Designing a minibinder for a CheW-like protein

The target is a CheW-like domain-containing protein from Gammaproteobacteria.

Target sequence: MDLPMPADNVLQVMNKLHQCFVTGARPLPAQVDYAPRIPVICFSVLGHDWVVPLDEVAELIEIQDCTPLPGVKPWVVGVSNLRGKLLPVVDFAQFLGGQLAAVQRLQRIVVLDRQDTFVGLVVDTIKGMRQLSRDDFETDKGEVPLALRPFIEGFYRADDGGRVLQLGPDALVESHVFQDVALA

Starting binder sequence: PTNREKLLAKVRRALEEEEVPEEQQEAWVRVVERNFFDPEYAGDSPDPEDPTDEDIEEIVYRFRRLLRFLVR

Backbone model:
């Protein structure tokens, strides 16, 4: 008699995840499903769903009153004081060649502090935090709009077949077009 | 000199050393004044009337970093 019922007793279910799977049982299919998940922040810009790994974001803040700056590209909104630090704020939709669509009270700022660059990106909305499997991550950007490709690392395939773009913060802040802020 | 005067002197030095166009330098000084000394815009920053010397050094360090991003 197979000692377990189809659902097995509690000990047998718990042991299915244990290394004892290799003690005589066939290799367990869990290795196929055992992909690391990463926490991401979900947001929207230009009608796309985006994510950025949580550990790559310094913080999320509400829209701030900004002081305009002399001699910068129009996608630079200005600077604000974030707890004693001057934070340059960039309209990320405008940087990408479009417009913010959400009403201003729903807009948020994604703060990056990377590669000696401290900057806030205005996005349409923050949709929350999720856990994503790296098994769903694709690096072939052939279907991504050309204007967005330099700034993403790839995309995740959603269960419904949709795509969610992963922002590459280092790719963004190191890019030629992002570094070209001054008007002259 | 007051701490405000110390900060603004260091800010002006940073503007010159980072080669910010001369016609923009006063506008940048006003940006700093607004964000650190105007109560409406200073937010949760150090007391705008009495920053410590350590506060001043941190502000100037971050300001140079900002200029390297925005003026280049």
């Amino acid at each position: 008699m197979d000692l377990p019922m189809p659902a097995d007793n509690v000990l047998q279910v718990m042991n299915k995840l244990h290394q004892c799977f290799v003690t005589g049982a066939r290799p367990l299919p869990a290795q196929v499903d055992y992909a690391p998940r990463i926490p991401v922040i979900c947001f929207s810009v230009l009608g796309h769903d985006w994510v950025v790994p949580l550990d790559e974001v310094a913080e999320l803040i509400e829209i701030q009153d900004c002081t305009p700056l002399p001699g910068v590209k129009p996608w630079v909104v200005g600077v604000s004081n974030l707890r004693g630090k001057l934070l340059p704020v960039v309209d990320f939709a405008q940087f990408l060649g479009g417009q913010l669509a959400a009403v201003q009270r729903l807009q948020r700022i994604v703060v990056l502090d990377r590669q000696d660059t401290f900057v806030g990106l205005v996005v349409d909305t923050i949709k929350g935090m999720r856990q994503l499997s790296r098994d769903d991550f694709e690096t072939d950007k052939g279907e991504v709009p050309l204007a967005l490709r330099p700034f993403i690392e790839g995309f995740y395939r959603a269960d419904d077949g949709g795509r969610v773009l992963q922002l590459g913060p280092d790719a963004l802040v190191e890019s030629h077009v992002f570094q070209d802020v001054a008007l002259a | 000199p007051t701490n405000r005067e110390k900060l603004l002197a260091k800010v002006r030095r940073a503007l010159e050393e980072e080669e910010v166009p001369e016609e923009q330098q006063e506008a940048w000084v006003r940006v700093v004044e607004r964000n650190f000394f105007d109560p409406e815009y200073a937010g949760d920053s150090p007391d705008p009337e009495d920053p410590t010397d350590e506060d001043i050094e941190e502000i100037v360090y971050r300001f140079r970093r900002l200029l390297r991003f925005l003026v280049r």

None of these binders has been made or tested, so every structure and outcome is a prediction.

1. Problem: What happens when we mutate the binder's asparagine 35 to alanine? Asn35 hydrogen-bonds to the target's Thr67 and Asn81 and rests against its Leu86. Solution: Predicted affinity is much lower, and the starting design remains the parent. Ala35 keeps only a backbone hydrogen bond to Asn81. The amide side chain probably anchors the binder's second helix, a job a methyl group cannot do.

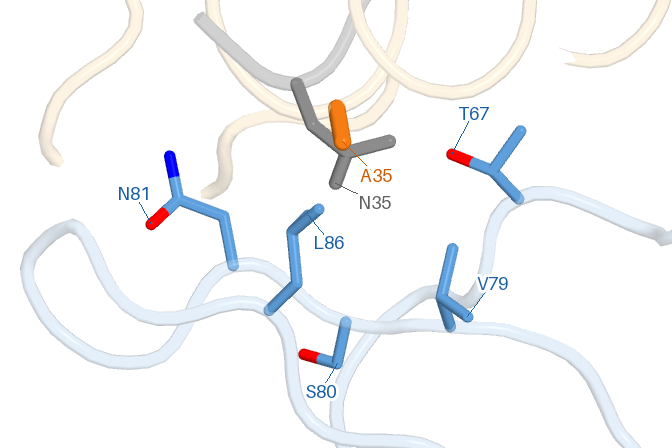
Asparagine 35 to alanine near Thr67, Asn81 and Leu86, with the old side chain gray, the new one orange and target residues blue. Each close-up shows one of several predicted models, with close polar atoms joined by dashes; the text counts only contacts that most of the models share.

2. Problem: How does arginine 65 to tyrosine fare? Arg65, on the binder's third helix, forms a salt bridge with the target's Asp113 and lies against its Asp116. Solution: The mutant underperforms in silico and is dropped. Tyr65 hydrogen-bonds to the target backbone at Asp116 and Thr117, but the salt bridge is gone. This acidic patch seems to prefer a positive charge.

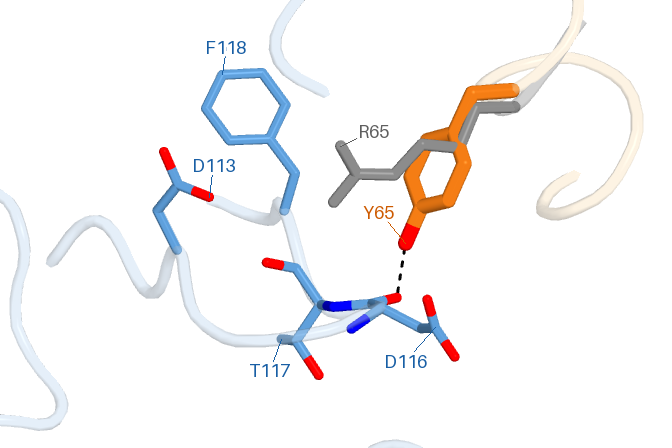
Arginine 65 to tyrosine, with the target's Asp113, Asp116 and Thr117.

3. Problem: What about glutamine 24 to glutamate? Gln24, on the second helix, sits against the target's Pro70. Solution: Predicted affinity is lower, so the parent stays. Glu24 still touches Pro70, while the binder's Phe69 loses contact with the target's Thr117. The contacts offer no clear explanation, though a charge may be costly beside a nonpolar ring.

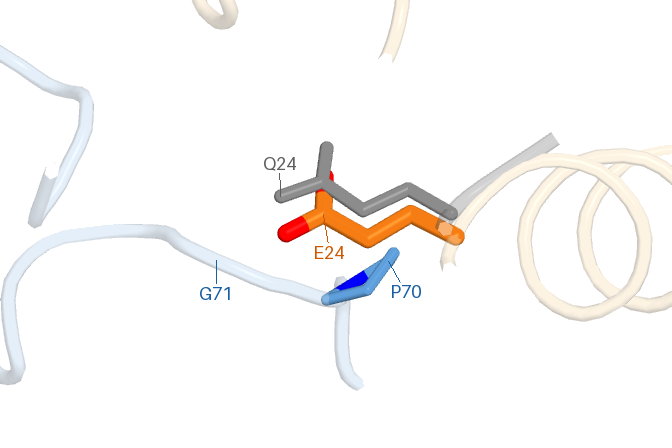
Glutamine 24 to glutamate beside the target's Pro70 and Gly71.

4. Problem: What comes of combining phenylalanine 63 to valine, leucine 66 to isoleucine and phenylalanine 69 to methionine? On the target, Phe63 touches Leu86; Leu66 touches Val79, Leu86 and Pro88; and Phe69 touches Pro88, Thr117, Val119, Phe178 and Val181. Solution: This mutant falls far below the parent in silico. Val63 only grazes Leu86, Ile66 loses Val79, and Met69 retains just Phe178 and Val181. The third helix likely fits the hydrophobic surface less snugly, but no single mutation can be blamed.

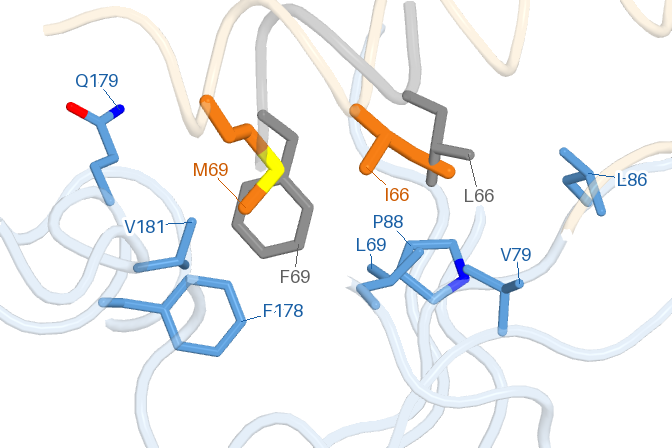
Phenylalanine 69 to methionine and leucine 66 to isoleucine, with the target's Val79, Leu86, Pro88, Phe178 and Val181.

5. Problem: What does phenylalanine 69 to methionine do alone? The parent's ring nestles among the target's Pro88, Thr117, Val119, Phe178 and Val181. Solution: It lowers predicted affinity and is not kept. Met69 reaches only Pro88 and Phe178. A slim, flexible chain probably fills this pocket less well than a broad ring.

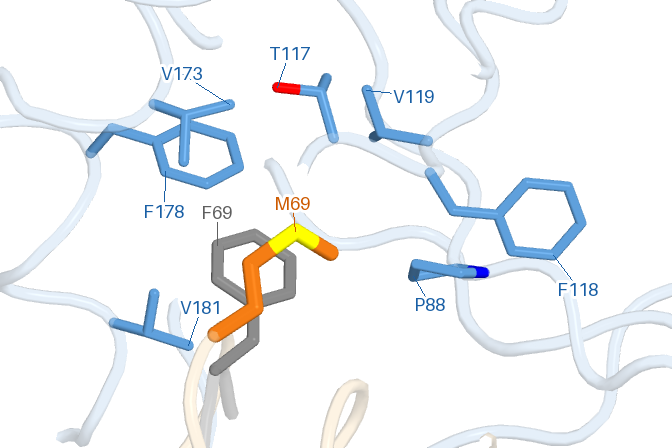
Phenylalanine 69 to methionine among the target's Pro88, Val119, Phe178 and Val181.

6. Problem: How does the binder respond to phenylalanine 36 to tyrosine? Phe36, on the second helix, lies over the target's Gly84 and Leu86. Solution: Predicted affinity is essentially unchanged, and Phe36 stays. Tyr36 preserves both contacts and hydrogen-bonds to the Gly84 backbone. That bond may merely repay the cost of taking the hydroxyl out of water.

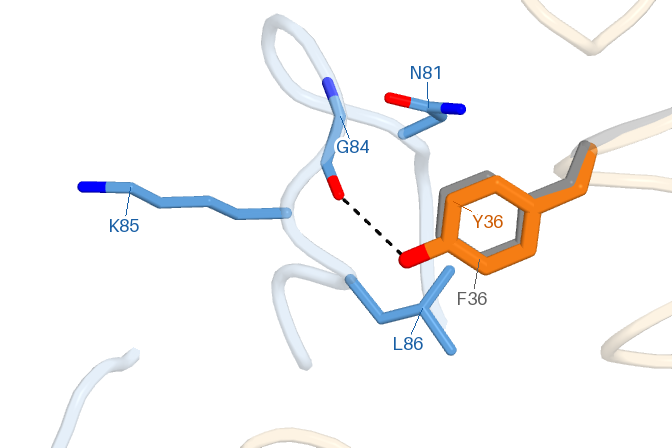
Phenylalanine 36 to tyrosine over the target's Gly84 and Leu86.

7. Problem: What follows from arginine 62 to tryptophan? Arg62, on the third helix, leans on the target's Lys85, bringing like charges together. Solution: The mutant outperforms the parent in silico and replaces it. Trp62 lies against both Lys85 and the target's Phe118. The gain plausibly comes from removing repulsion while covering nonpolar surface with a large ring.

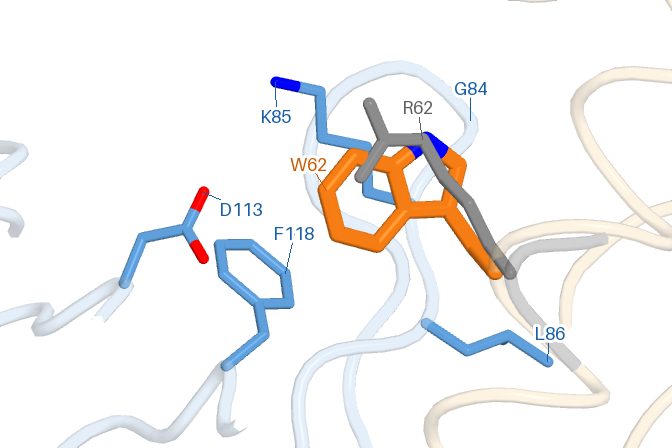
Arginine 62 to tryptophan near the target's Lys85 and Phe118.

8. Problem: What is the effect of proline 51 to tryptophan? Pro51 lies in a binder loop and has no lasting contact with the target. Solution: Predicted affinity is higher, so Trp51 joins Trp62 in the parent. The new residue makes no stable target contact either. An effect on the binder's own shape is possible, but the interface does not explain the result.

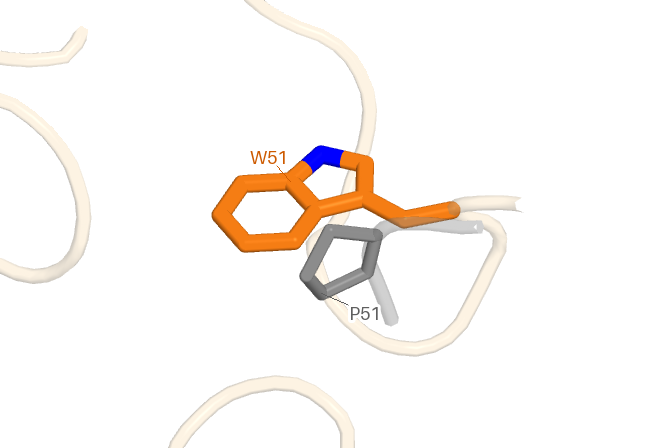
Proline 51 to tryptophan, with no target residue close enough to draw.

9. Problem: How do arginine 34 to glutamate, phenylalanine 36 to leucine and arginine 72 to asparagine work together? Arg34 touches the target's Thr67, and Phe36 its Gly84 and Leu86; Arg72, the binder's last residue, has no settled partner. Solution: Predicted affinity is far lower, and the set is discarded. Glu34 hardly reaches Thr67, Leu36 holds only Leu86, and Asn72 brushes the target's Gln179. The binder's Ser45 also loses its hydrogen bond to the target's Asn81. Looser packing along the second helix is a likely, though unisolated, cause.

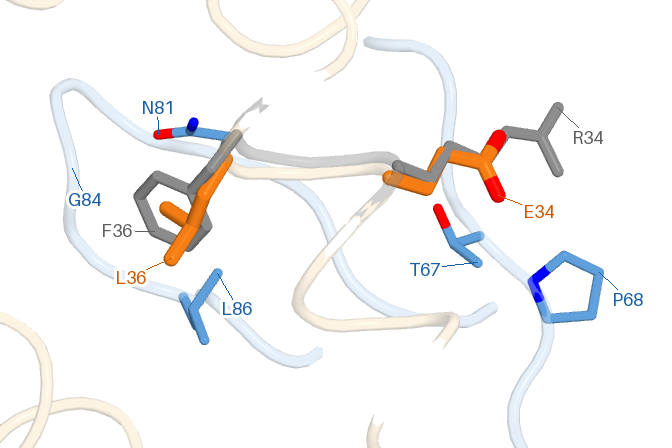
Phenylalanine 36 to leucine and arginine 34 to glutamate, with the target's Thr67, Gly84 and Leu86.

10. Problem: What about glutamate 40 to lysine? Glu40, in a binder loop, sits near the target's similarly charged Asp65. Solution: The mutant and parent are about level in silico, so Glu40 stays. Lys40 removes the like-charge pairing but scarcely touches Asp65. Water may screen these charges enough that their sign matters little.

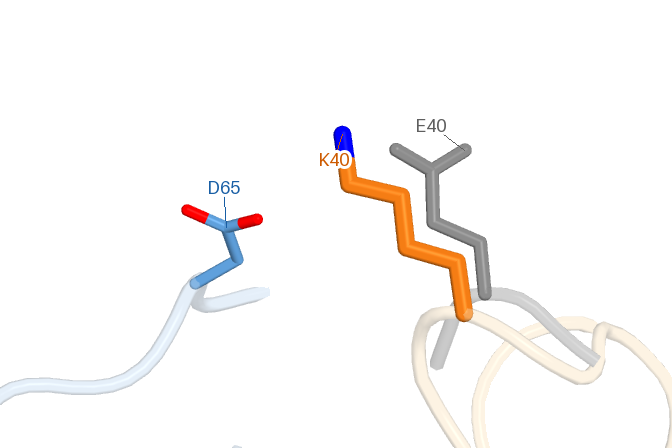
Glutamate 40 to lysine near the target's Asp65.

11. Problem: What results from phenylalanine 36 to leucine, arginine 65 to glutamine and leucine 66 to isoleucine? On the target, Phe36 covers Gly84 and Leu86, Arg65 bonds with Asp113 and the Asp116 backbone, and Leu66 meets Val79, Leu86 and Pro88. Solution: The mutant underperforms by a wide margin in silico, and the parent stands. Its placement on the target is too uncertain to read new contacts. Giving up a ring, a charge and leucine's shape together may disturb too many anchors.

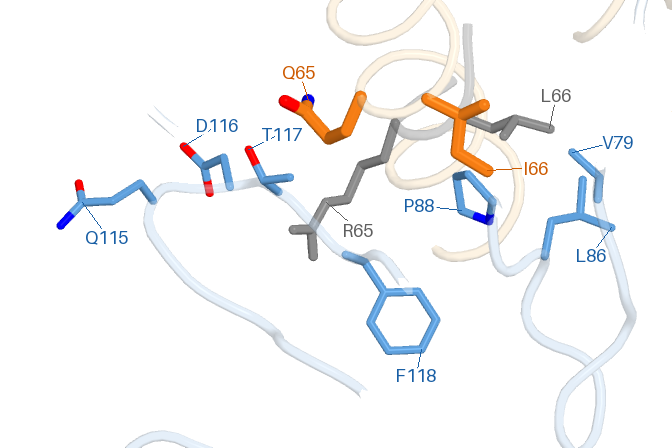
Leucine 66 to isoleucine and arginine 65 to glutamine, with the target's Val79, Leu86, Pro88 and Asp116.

12. Problem: Where do asparagine 35 to leucine, alanine 42 to serine and arginine 72 to tyrosine lead? Asn35 hydrogen-bonds to the target's Thr67 and Asn81, the loop residue Ala42 skims that same Asn81, and Arg72 has no regular contact. Solution: Predicted affinity is much lower, so none is kept. Leu35 fits against the target's Thr67, Val79, Ser80, Asn81 and Leu86 but makes no side-chain hydrogen bonds. Ser42 still skims Asn81, and Tyr72 meets the target's Gln179. Together with the alanine mutant, this suggests that position 35 needs polar bonds, although the other mutations may contribute.

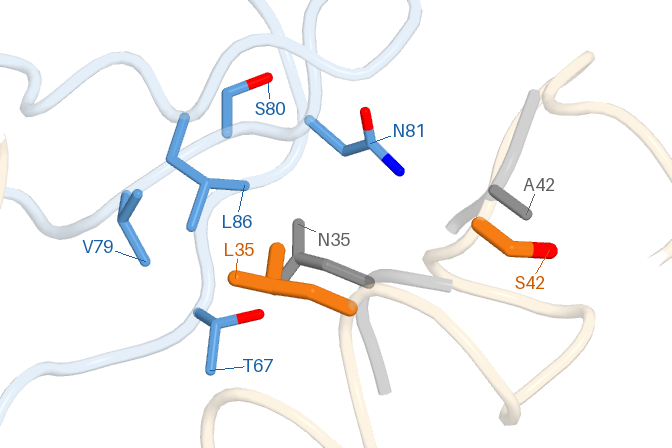
Asparagine 35 to leucine and alanine 42 to serine, with the target's Thr67, Asn81 and Leu86.

13. Problem: How does phenylalanine 36 to methionine compare? The parent's ring rests on the target's Gly84 and Leu86. Solution: The mutant underperforms in silico and is set aside. Met36 only brushes those residues and the target's Asn81. Glycine leaves the backbone exposed, and a flat ring probably covers it better than a flexible chain.

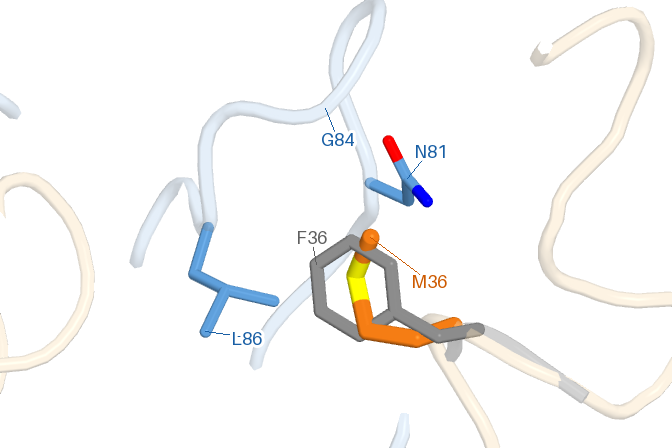
Phenylalanine 36 to methionine near the target's Asn81, Gly84 and Leu86.

14. Problem: And phenylalanine 36 to asparagine, which replaces the same ring over the target's Gly84 and Leu86? Solution: Predicted affinity is far lower, and Phe36 remains. Asn36 loses both contacts and barely reaches the target's Asn81, against which the binder's Asn35 no longer packs. With tyrosine tolerated, methionine worse and asparagine much worse, the site appears to want a large aromatic surface.

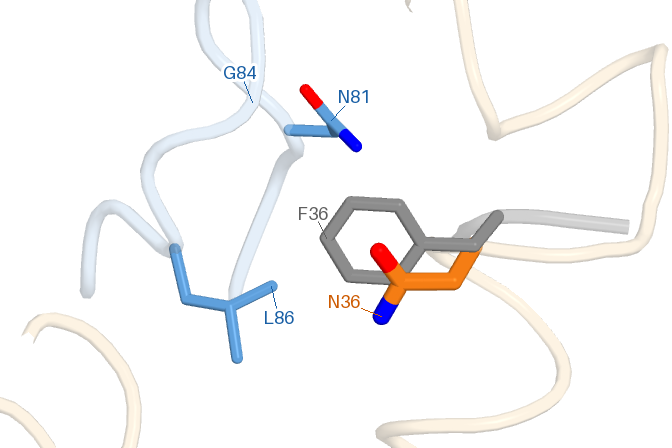
Phenylalanine 36 to asparagine near the target's Asn81, Gly84 and Leu86.

15. Problem: What does arginine 65 to leucine do? Arg65 pairs with the target's Asp113 and hydrogen-bonds to its Asp116 backbone. Solution: The mutant trails the parent in silico and is dropped. Leu65 touches Asp116 but forms neither bond. Tyrosine also gave up the salt bridge, so lost charge pairing is the simplest reading of both results.

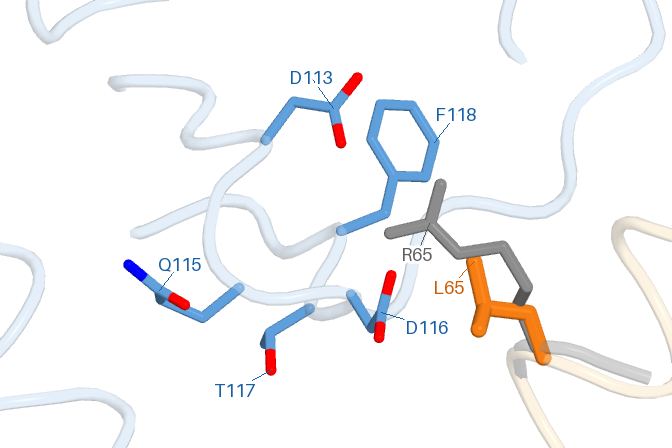
Arginine 65 to leucine beside the target's Asp113 and Asp116.

16. Problem: What happens with glutamate 23 to alanine, tryptophan 28 to leucine and glutamate 40 to lysine? Glu23, on the second helix, has no persistent target contact; Trp28 lies against the target's Leu69 and Pro70; and Glu40 is near its Asp65. Solution: Predicted affinity is higher, and all three enter the parent. Ala23 stays off the interface, Leu28 keeps only Pro70, and Lys40 grazes Asp65. The binder's Val31 gains the target's Val79, while its Gln24 leaves Pro70, so the helix may settle differently. Lys40 alone made little difference, but the credit cannot be assigned to any one mutation.

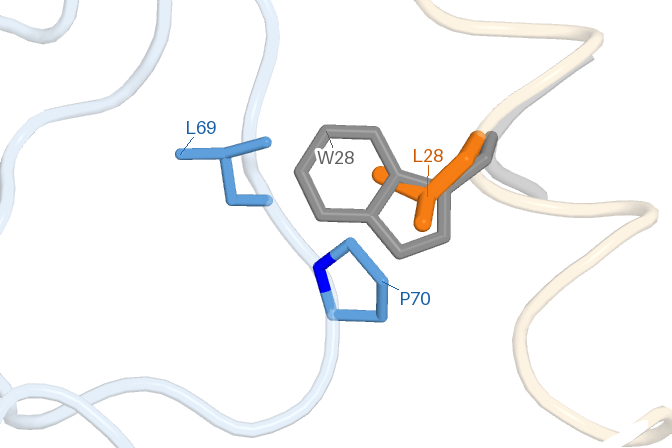
Tryptophan 28 to leucine beside the target's Leu69 and Pro70.

17. Problem: What about leucine 70 to arginine? The binder's Leu70, late in the third helix, now touches the target's Leu69. Solution: Predicted affinity holds about steady, and the parent is retained. Arg70 keeps that contact and hydrogen-bonds to the backbone of the target's Pro70. Its long carbon stem can probably stand in for leucine, with the new bond bringing no net benefit.

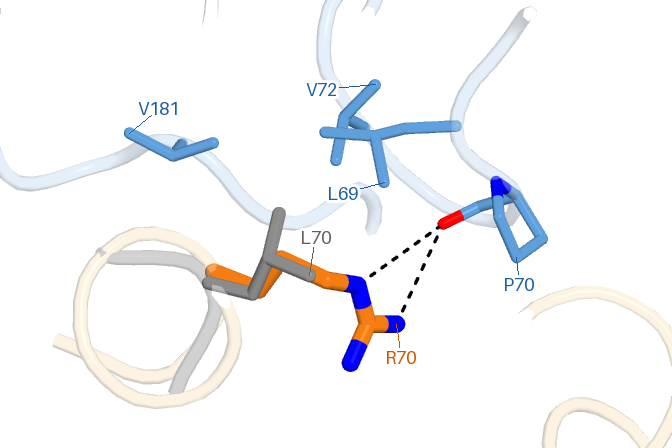
Leucine 70 to arginine near the target's Leu69 and Pro70.

The best design is mutant 16, which carries Ala23, Leu28, Lys40, Trp51 and Trp62. It far outperforms the starting binder in silico, and its interface is modelled with confidence.

Final binder sequence: PTNREKLLAKVRRALEEEEVPEAQQEALVRVVERNFFDPKYAGDSPDPEDWTDEDIEEIVYWFRRLLRFLVR

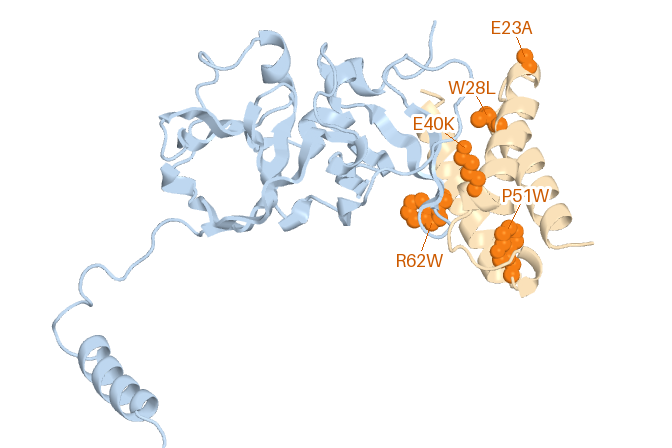
The final complex, with the target pale blue, the binder pale orange and side chains that differ from the start as orange spheres.

What does this target want? On the binder's second helix, the predictions favor asparagine at 35, hydrogen-bonded to the target's Thr67 and Asn81, and phenylalanine or tyrosine at 36, over its Gly84 and Leu86. On the third helix, they favor tryptophan at 62 against the target's Lys85 and Phe118, arginine at 65 opposite its Asp113, and phenylalanine at 69 among its Pro88, Val119, Phe178 and Val181. The binder's Phe63 and Leu66 complete the hydrophobic face, though neither was mutated alone. Positions 40 and 70 look more forgiving, and the benefit of Trp51 remains unexplained.

The predictions argue against removing the amide at 35, replacing the rings at 36 or 69 with nonaromatic chains, neutralizing position 65, placing glutamate at 24, or setting a positive charge beside the target's Lys85.